Engineer: The target is the putative catalytic core domain-containing NTP pyrophosphohydrolase MazG protein from Riemerella.

Target sequence: MDYLKKIDGIVEILSANNRNVEAERIQDLRQAAFTATELLWSVGYELSRMVKTPVIKNMIGNEVEDLIQYCKRIDLLIDEA

Starting minibinder: QSLEEIILEIYREALRRLAEEGARPSPAGFARQRELITELARENGVSVEDAFEFGLSNPEVDKFPQ

Predicted structure:
Amino acid sequence: MDYLKKIDGIVEILSANNRNVEAERIQDLRQAAFTATELLWSVGYELSRMVKTPVIKNMIGNEVEDLIQYCKRIDLLIDEA
Amino acid sequence: QSLEEIILEIYREALRRLAEEGARPSPAGFARQRELITELARENGVSVEDAFEFGLSNPEVDKFPQ
Repeated sequence: MDYLKKIDGIVEILSANNRNVEAERIQDLRQAAFTATELLWSVGYELSRMVKTPVIKNMIGNEVEDLIQYCKRIDLLIDEA
Repeated sequence: QSLEEIILEIYREALRRLAEEGARPSPAGFARQRELITELARENGVSVEDAFEFGLSNPEVDKFPQ
């Protein structure tokens, strides 16, 4: 899985559904990170928090689960919010 | 050895130092990781940009103490 494309796809879905605050938050984390660990940890944590909101879960829940499973495959355990 | 092998060793050494320091995955821990990768890249004659680009493209080698 190309995890960078997966993150970018999530931002696009949020933006397309008028969730601009959430999309901007993830994009800010995407641009700020220097390492894959920082990127995946910070984005994964925020996305896990966001999908506790049912409307957002319906938009991106499958994509977020894909990303979390990817992190597990590379031995990166993300704390859930 | 190859550039990739050198960068892999940089990430392994950074992991060892982060673990020794008790670093946690947090803003402070990630800032510390960035400092270590930067320092180790310079010590090994590797461009800092190449070291981070390799890690972003190969996330399985970019480990953090859990």

Analyst: All structures and binding effects here are predictions from modelled interfaces, not measurements.

Engineer: Binder R34, in helix 2, rests against target F34. Is predicted binding stronger or weaker with R34F?

Analyst: Neither; about equal, so the starting design remains the incumbent. The new ring meets the same target residue and apparently adds little over arginine.

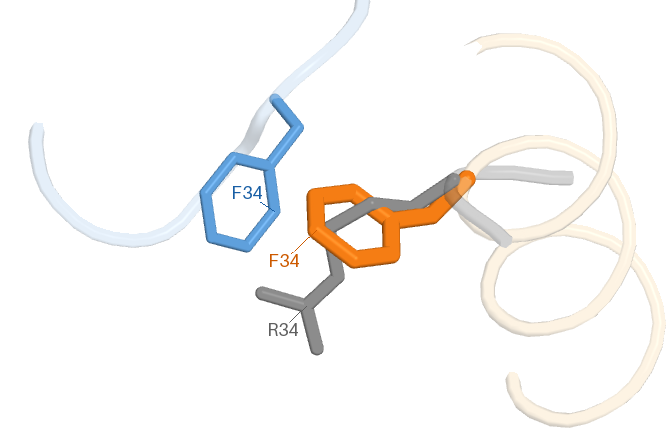
R34F beside target F34, with the old side chain gray, the new one orange and the target blue. The close-ups each come from a single predicted structure, whose polar contacts are dashed; the text counts only contacts that most of the models share.

Engineer: Binder loop residue P25 touches target W41. Does P25H impair binding?

Analyst: No, it's predicted to be preserved, and the incumbent stays. Histidine still touches W41, and binder P59 picks up target I74 without evident benefit.

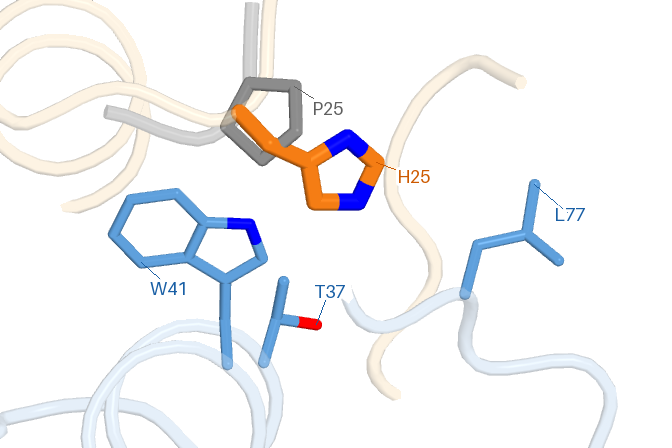
P25H with target T37, W41 and L77.

Engineer: Binder F30, in helix 2, lies against target T37, E38 and W41, and binder loop residue F64 touches T37. Does combining F30V and F64R help or harm?

Analyst: It harms predicted binding severely. The mutant has no reliable modelled placement on the target. Lost aromatic packing may be responsible, but neither swap can be blamed alone.

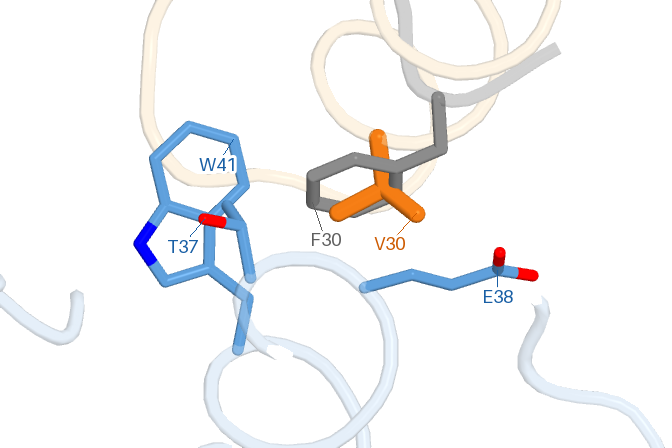
F30V with target T37, E38 and W41.

Engineer: Give me a call on F30I alone, at that same site: keep, cut or indifferent?

Analyst: Indifferent; computed binding is flat, so F30 stays. Isoleucine reaches the same target residues, suggesting that a bulky hydrocarbon can stand in for the ring.

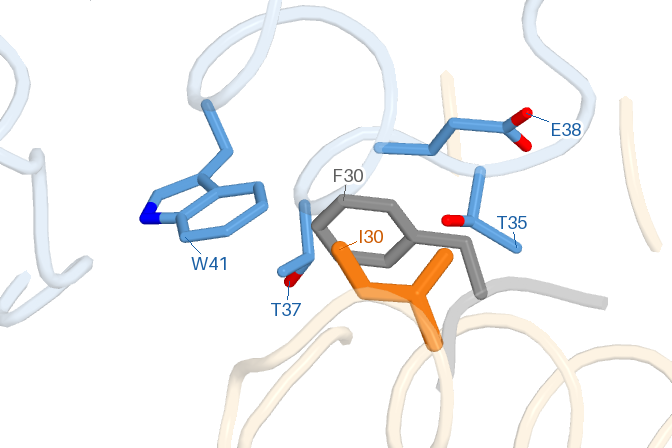
F30I with target T35, T37, E38 and W41.

Engineer: In the binder's last loop, V61 has no steady target contact, while D62 touches and hydrogen-bonds to target A36 and T37. Stronger or weaker with V61A plus D62T?

Analyst: Stronger in the prediction, making this the incumbent. A61 has no steady contact either. T62 gives up A36, keeps hydrogen bonds to T37 and touches target T35. Binder G55 gains a backbone-to-backbone bond with A36, while binder K63 loses its bond to target I74. Neutral threonine may let this segment settle differently against the start of the target helix, though the swaps' effects can't be separated.

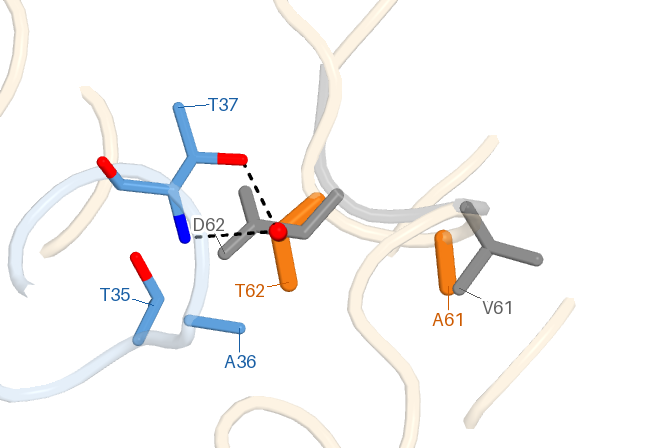
D62T and V61A with target T35, A36 and T37.

Engineer: Binder S57, in helix 3, makes no lasting target contact. Is binding impaired by S57K?

Analyst: Not at all; it's predicted to be enhanced, and the swap carries forward. Lysine makes no lasting contact either. Binder K63 regains its bond to the target I74 backbone, and binder P25 slips off target W41. Direct contacts don't explain the gain, so it may be indirect.

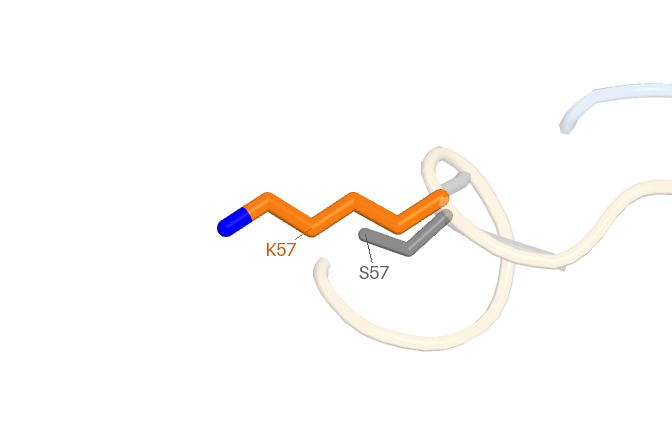
S57K, with no target residue near enough to draw.

Engineer: Binder L56, in helix 3, packs against target F34 and T35, and its backbone bonds to target Y3. Tell me plainly whether L56V helps or harms.

Analyst: It harms modelled binding. Valine keeps Y3 and T35 and touches target L4, but loses F34, and binder K63 loses its bond to target I74. Valine is probably too short for this hydrophobic patch.

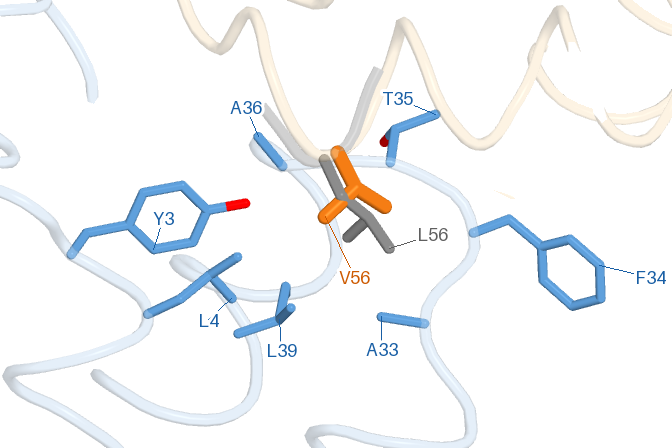
L56V with nearby target residues, including Y3, L4, F34 and T35.

Engineer: Binder loop residue P59 sits against target Y3 and A36. Keep, cut or indifferent on P59K?

Analyst: Cut; predicted binding worsens sharply. Lysine touches target Y3, Y70 and I74 but leaves A36, and binder K63's bond to I74 disappears. Proline's compact, rigid ring may hold the loop in a shape that lysine can't.

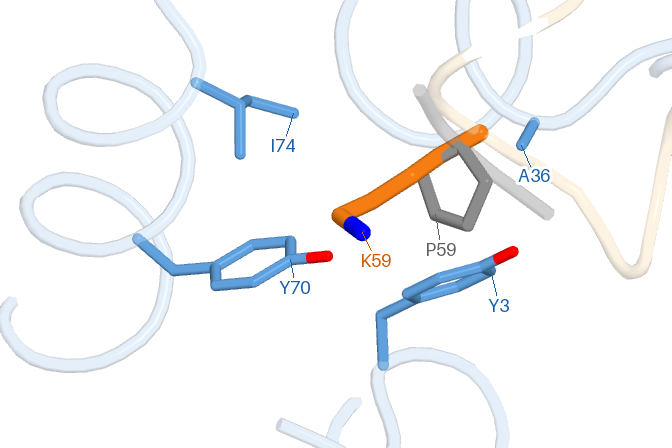
P59K with target Y3, A36, Y70 and I74.

Engineer: Binder G55, in helix 3, bonds backbone to backbone with target A36. Pick the word for G55Q: stronger or weaker?

Analyst: Far weaker, as computed. Glutamine hydrogen-bonds to target A36 and T37, but the original backbone bond goes, and binder Q33 and T62 lose target T35. A side chain here probably obstructs the close approach that glycine allows.

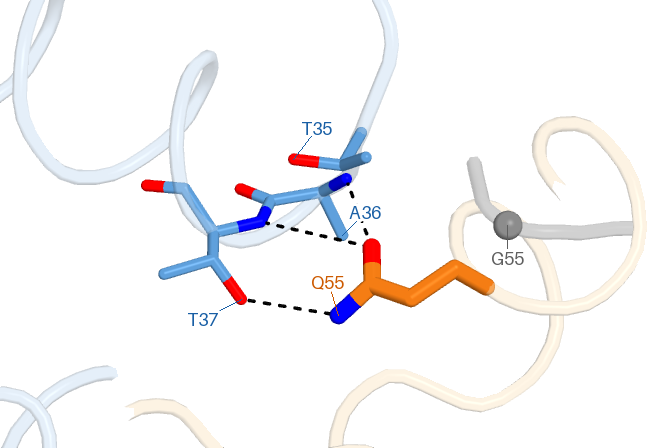
G55Q with target T35, A36 and T37.

Engineer: Binder Q33, in helix 2, hydrogen-bonds to target T35. Does Q33P impair binding?

Analyst: Yes, the predicted loss is large. Proline has no steady target contact, and binder G55 and P59 both lose target A36. Lacking a backbone amide hydrogen, proline probably distorts the helix and shifts the wider interface.

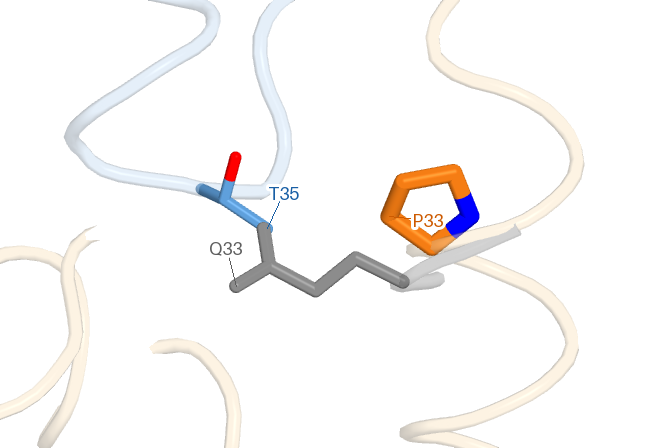
Q33P with target T35.

Engineer: In the incumbent, P25 only grazes target W41. Does P25Q help or harm?

Analyst: It helps predicted binding, and this mutant becomes the incumbent. Glutamine lies against target T37 and W41 and hydrogen-bonds to the target L77 backbone, although binder Q33 loses its bond to target T35. The longer side chain may bridge the gap from this loop better.

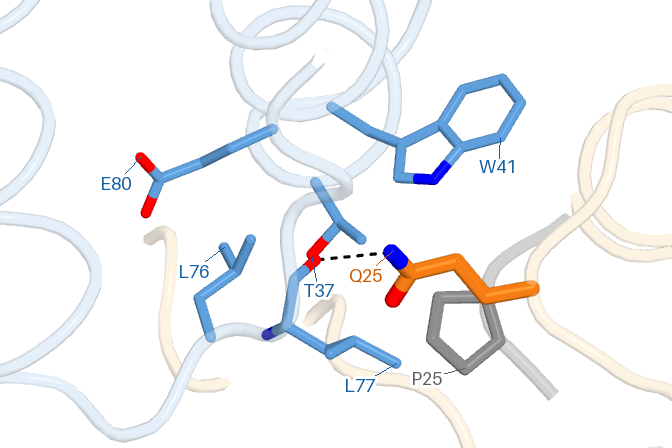
P25Q with target T37, W41, L76, L77 and E80.

Engineer: Q25N shortens that same side chain by one carbon. What's your call?

Analyst: Cut; modelled binding worsens. Asparagine retains target W41 and the L77 bond but no longer touches T37, while binder Q33 regains target T35. Since the amide group is unchanged, reach is the likely difference.

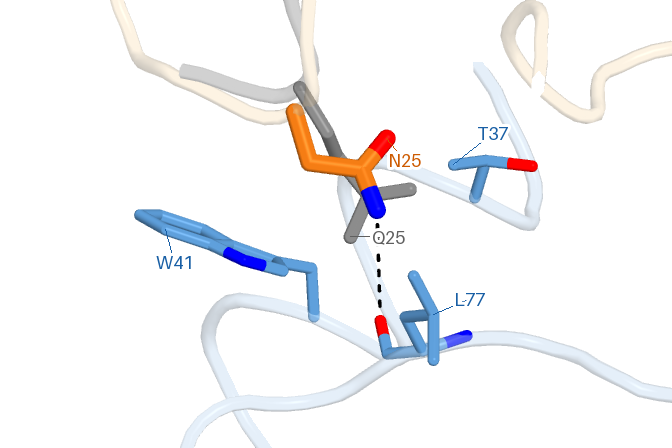
Q25N with target T37, W41 and L77.

Engineer: Binder P59 now touches target Y3, A36 and I74. Is the P59F mutant stronger or weaker?

Analyst: It's expected to bind more weakly. Phenylalanine keeps A36 and I74 and adds target T37 and L76, but leaves Y3. The extra surface apparently can't replace proline's fit and restraint on the loop.

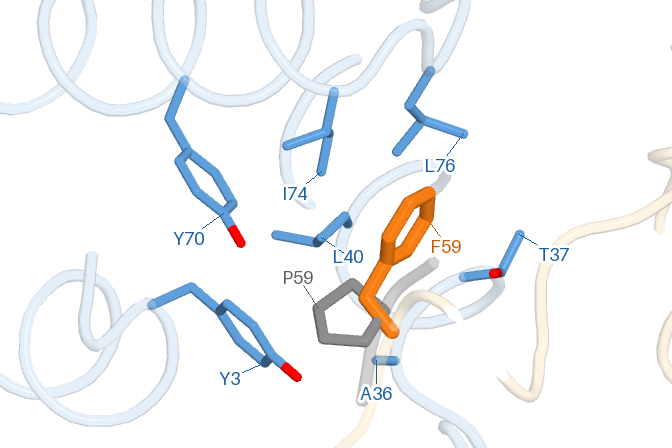
P59F among target residues including Y3, A36, T37, I74 and L76.

Engineer: Binder F52, in helix 3, covers target F34 and T35. Is binding impaired by F52M?

Analyst: No, it's preserved in the prediction, and the incumbent stands. Methionine touches only target F34, which gains binder I37 and V48 as neighbours and loses binder L56. The surrounding hydrophobic side chains seem able to compensate.

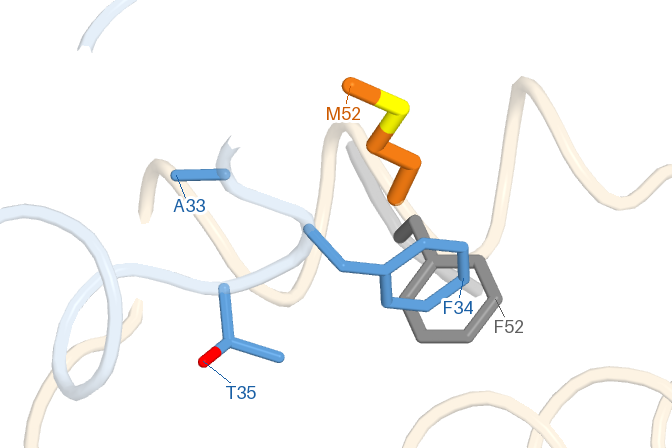
F52M with target A33, F34 and T35.

Engineer: Back to binder Q25, with its contacts to target T37, W41 and L77. Does Q25E help or harm?

Analyst: Neither, really, by the prediction, so Q25 stays. Glutamate keeps only W41, and binder Q33 regains its bond to target T35. The contacts don't explain why it fares better than asparagine; sharing glutamine's length may matter more than any particular bond.

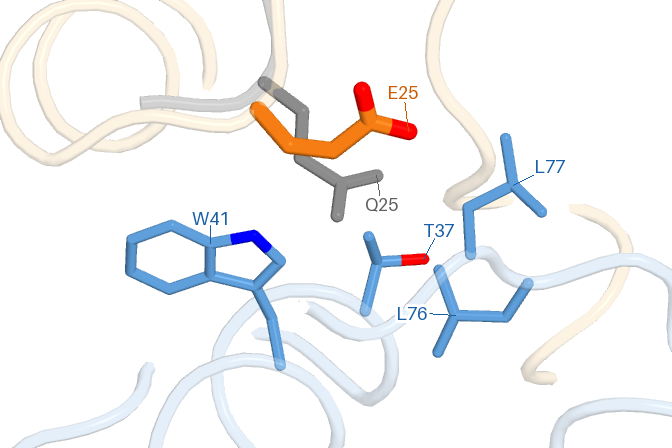
Q25E with target T37, W41, L76 and L77.

Engineer: G55L replaces the binder glycine whose backbone bonds to target A36. Keep, cut or indifferent?

Analyst: Cut; computed binding falls steeply. The backbone bond survives and leucine touches target T35, but binder Q25, L56 and T62 lose their packing against target T37, F34 and T35, respectively. As with glutamine, added bulk probably displaces the neighbours.

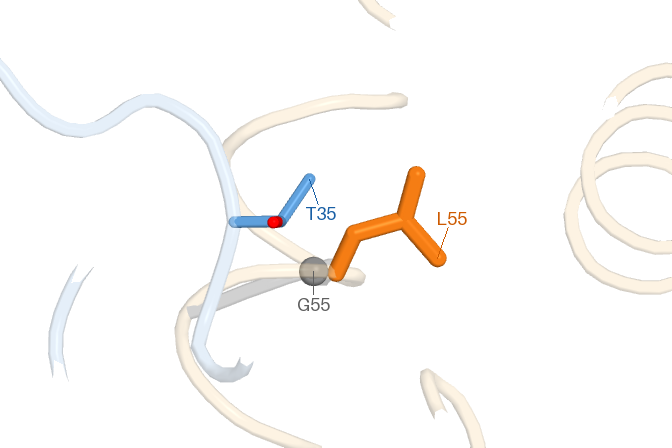
G55L with target T35.

Engineer: F30Y adds a hydroxyl to the binder ring lying against target T37, E38 and W41. Stronger or weaker?

Analyst: Weaker, as modelled. Tyrosine keeps those contacts and bonds to the T37 backbone, while binder Q25 loses T37. The new bond may not repay the cost of taking a hydroxyl out of water.

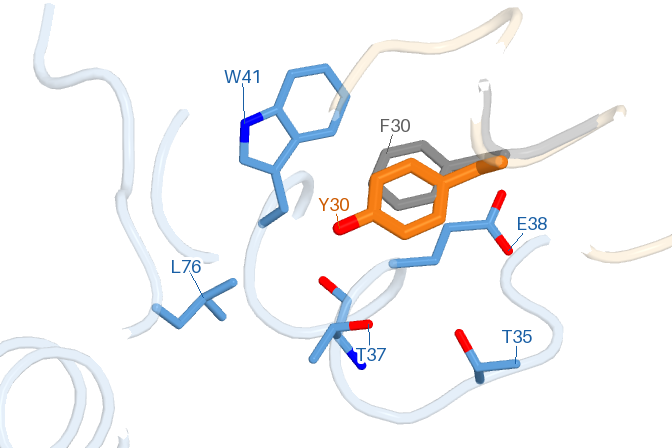
F30Y with target T35, T37, E38, W41 and L76.

Engineer: Binder L56 touches target F34 and T35 and has its backbone bond to Y3. Does L56I impair binding?

Analyst: No, predicted binding holds level, and the incumbent is unchanged. Isoleucine retains all of that and adds target L4. Unlike valine, it seems large enough to fill leucine's place.

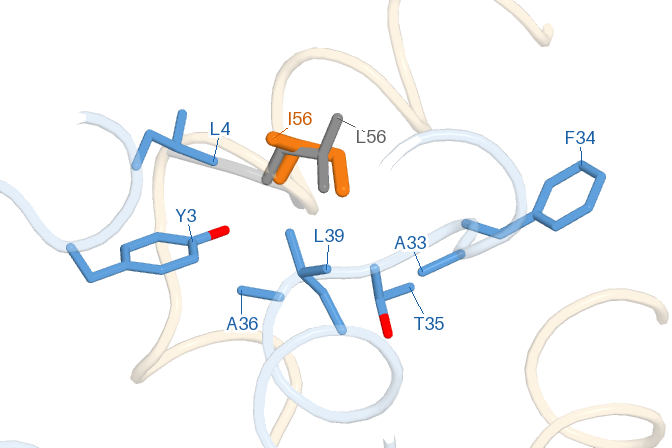
L56I with nearby target residues, including Y3, L4, F34 and T35.

Engineer: And L56Y, replacing the same leucine: does it help or harm?

Analyst: It harms predicted binding greatly. Tyrosine keeps leucine's contacts, touches target L39 and bonds to the target A33 backbone. Those contacts don't explain the drop, though the large, polar-tipped ring may fit poorly.

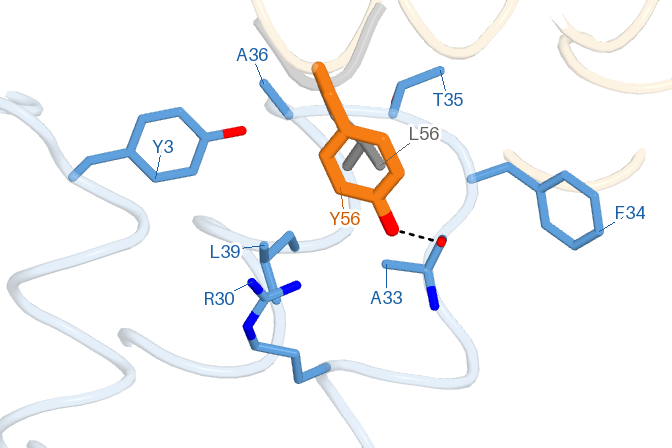
L56Y among target residues including Y3, A33, F34, T35 and L39.

Engineer: Which design is best overall?

Analyst: The one carrying P25Q, S57K, V61A and D62T. Its interface is confidently modelled, and its predicted binding is far better than the starting design's.

Final sequence: QSLEEIILEIYREALRRLAEEGARQSPAGFARQRELITELARENGVSVEDAFEFGLKNPEATKFPQ

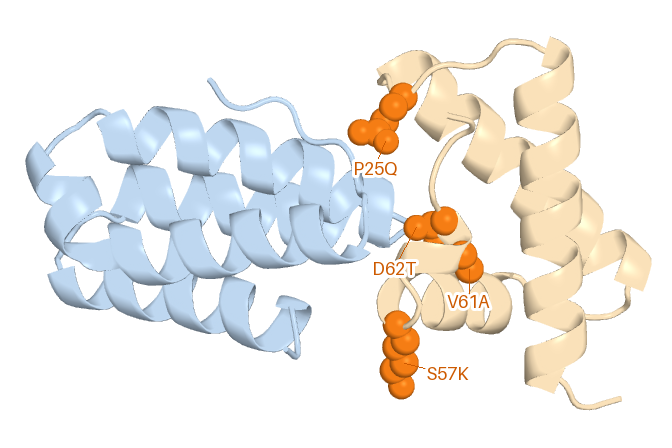
The final complex, with the target pale blue, the binder pale orange and the side chains changed from the start as orange spheres.

Engineer: What does this target want from a binder?

Analyst: The predictions favor a close fit around target F34 through E38, flanked by target W41, Y3 and I74. On the binder, that means hydrophobic packing from phenylalanine or isoleucine at 30, phenylalanine or methionine at 52, and leucine or isoleucine at 56. They favor glycine at 55 and proline at 59 against target A36, and glutamine or glutamate at 25 reaching target W41. Binder T62, hydrogen-bonded to target T37, is favored together with A61, as is K57 despite having no steady contact.

They disfavor bulk at binder position 55, proline at 33, lysine or phenylalanine at 59, tyrosine at 30 or 56, and shortening to asparagine at 25 or valine at 56. Several of those mutants gain hydrogen bonds yet lose predicted binding, so size and shape appear to matter more than added contacts.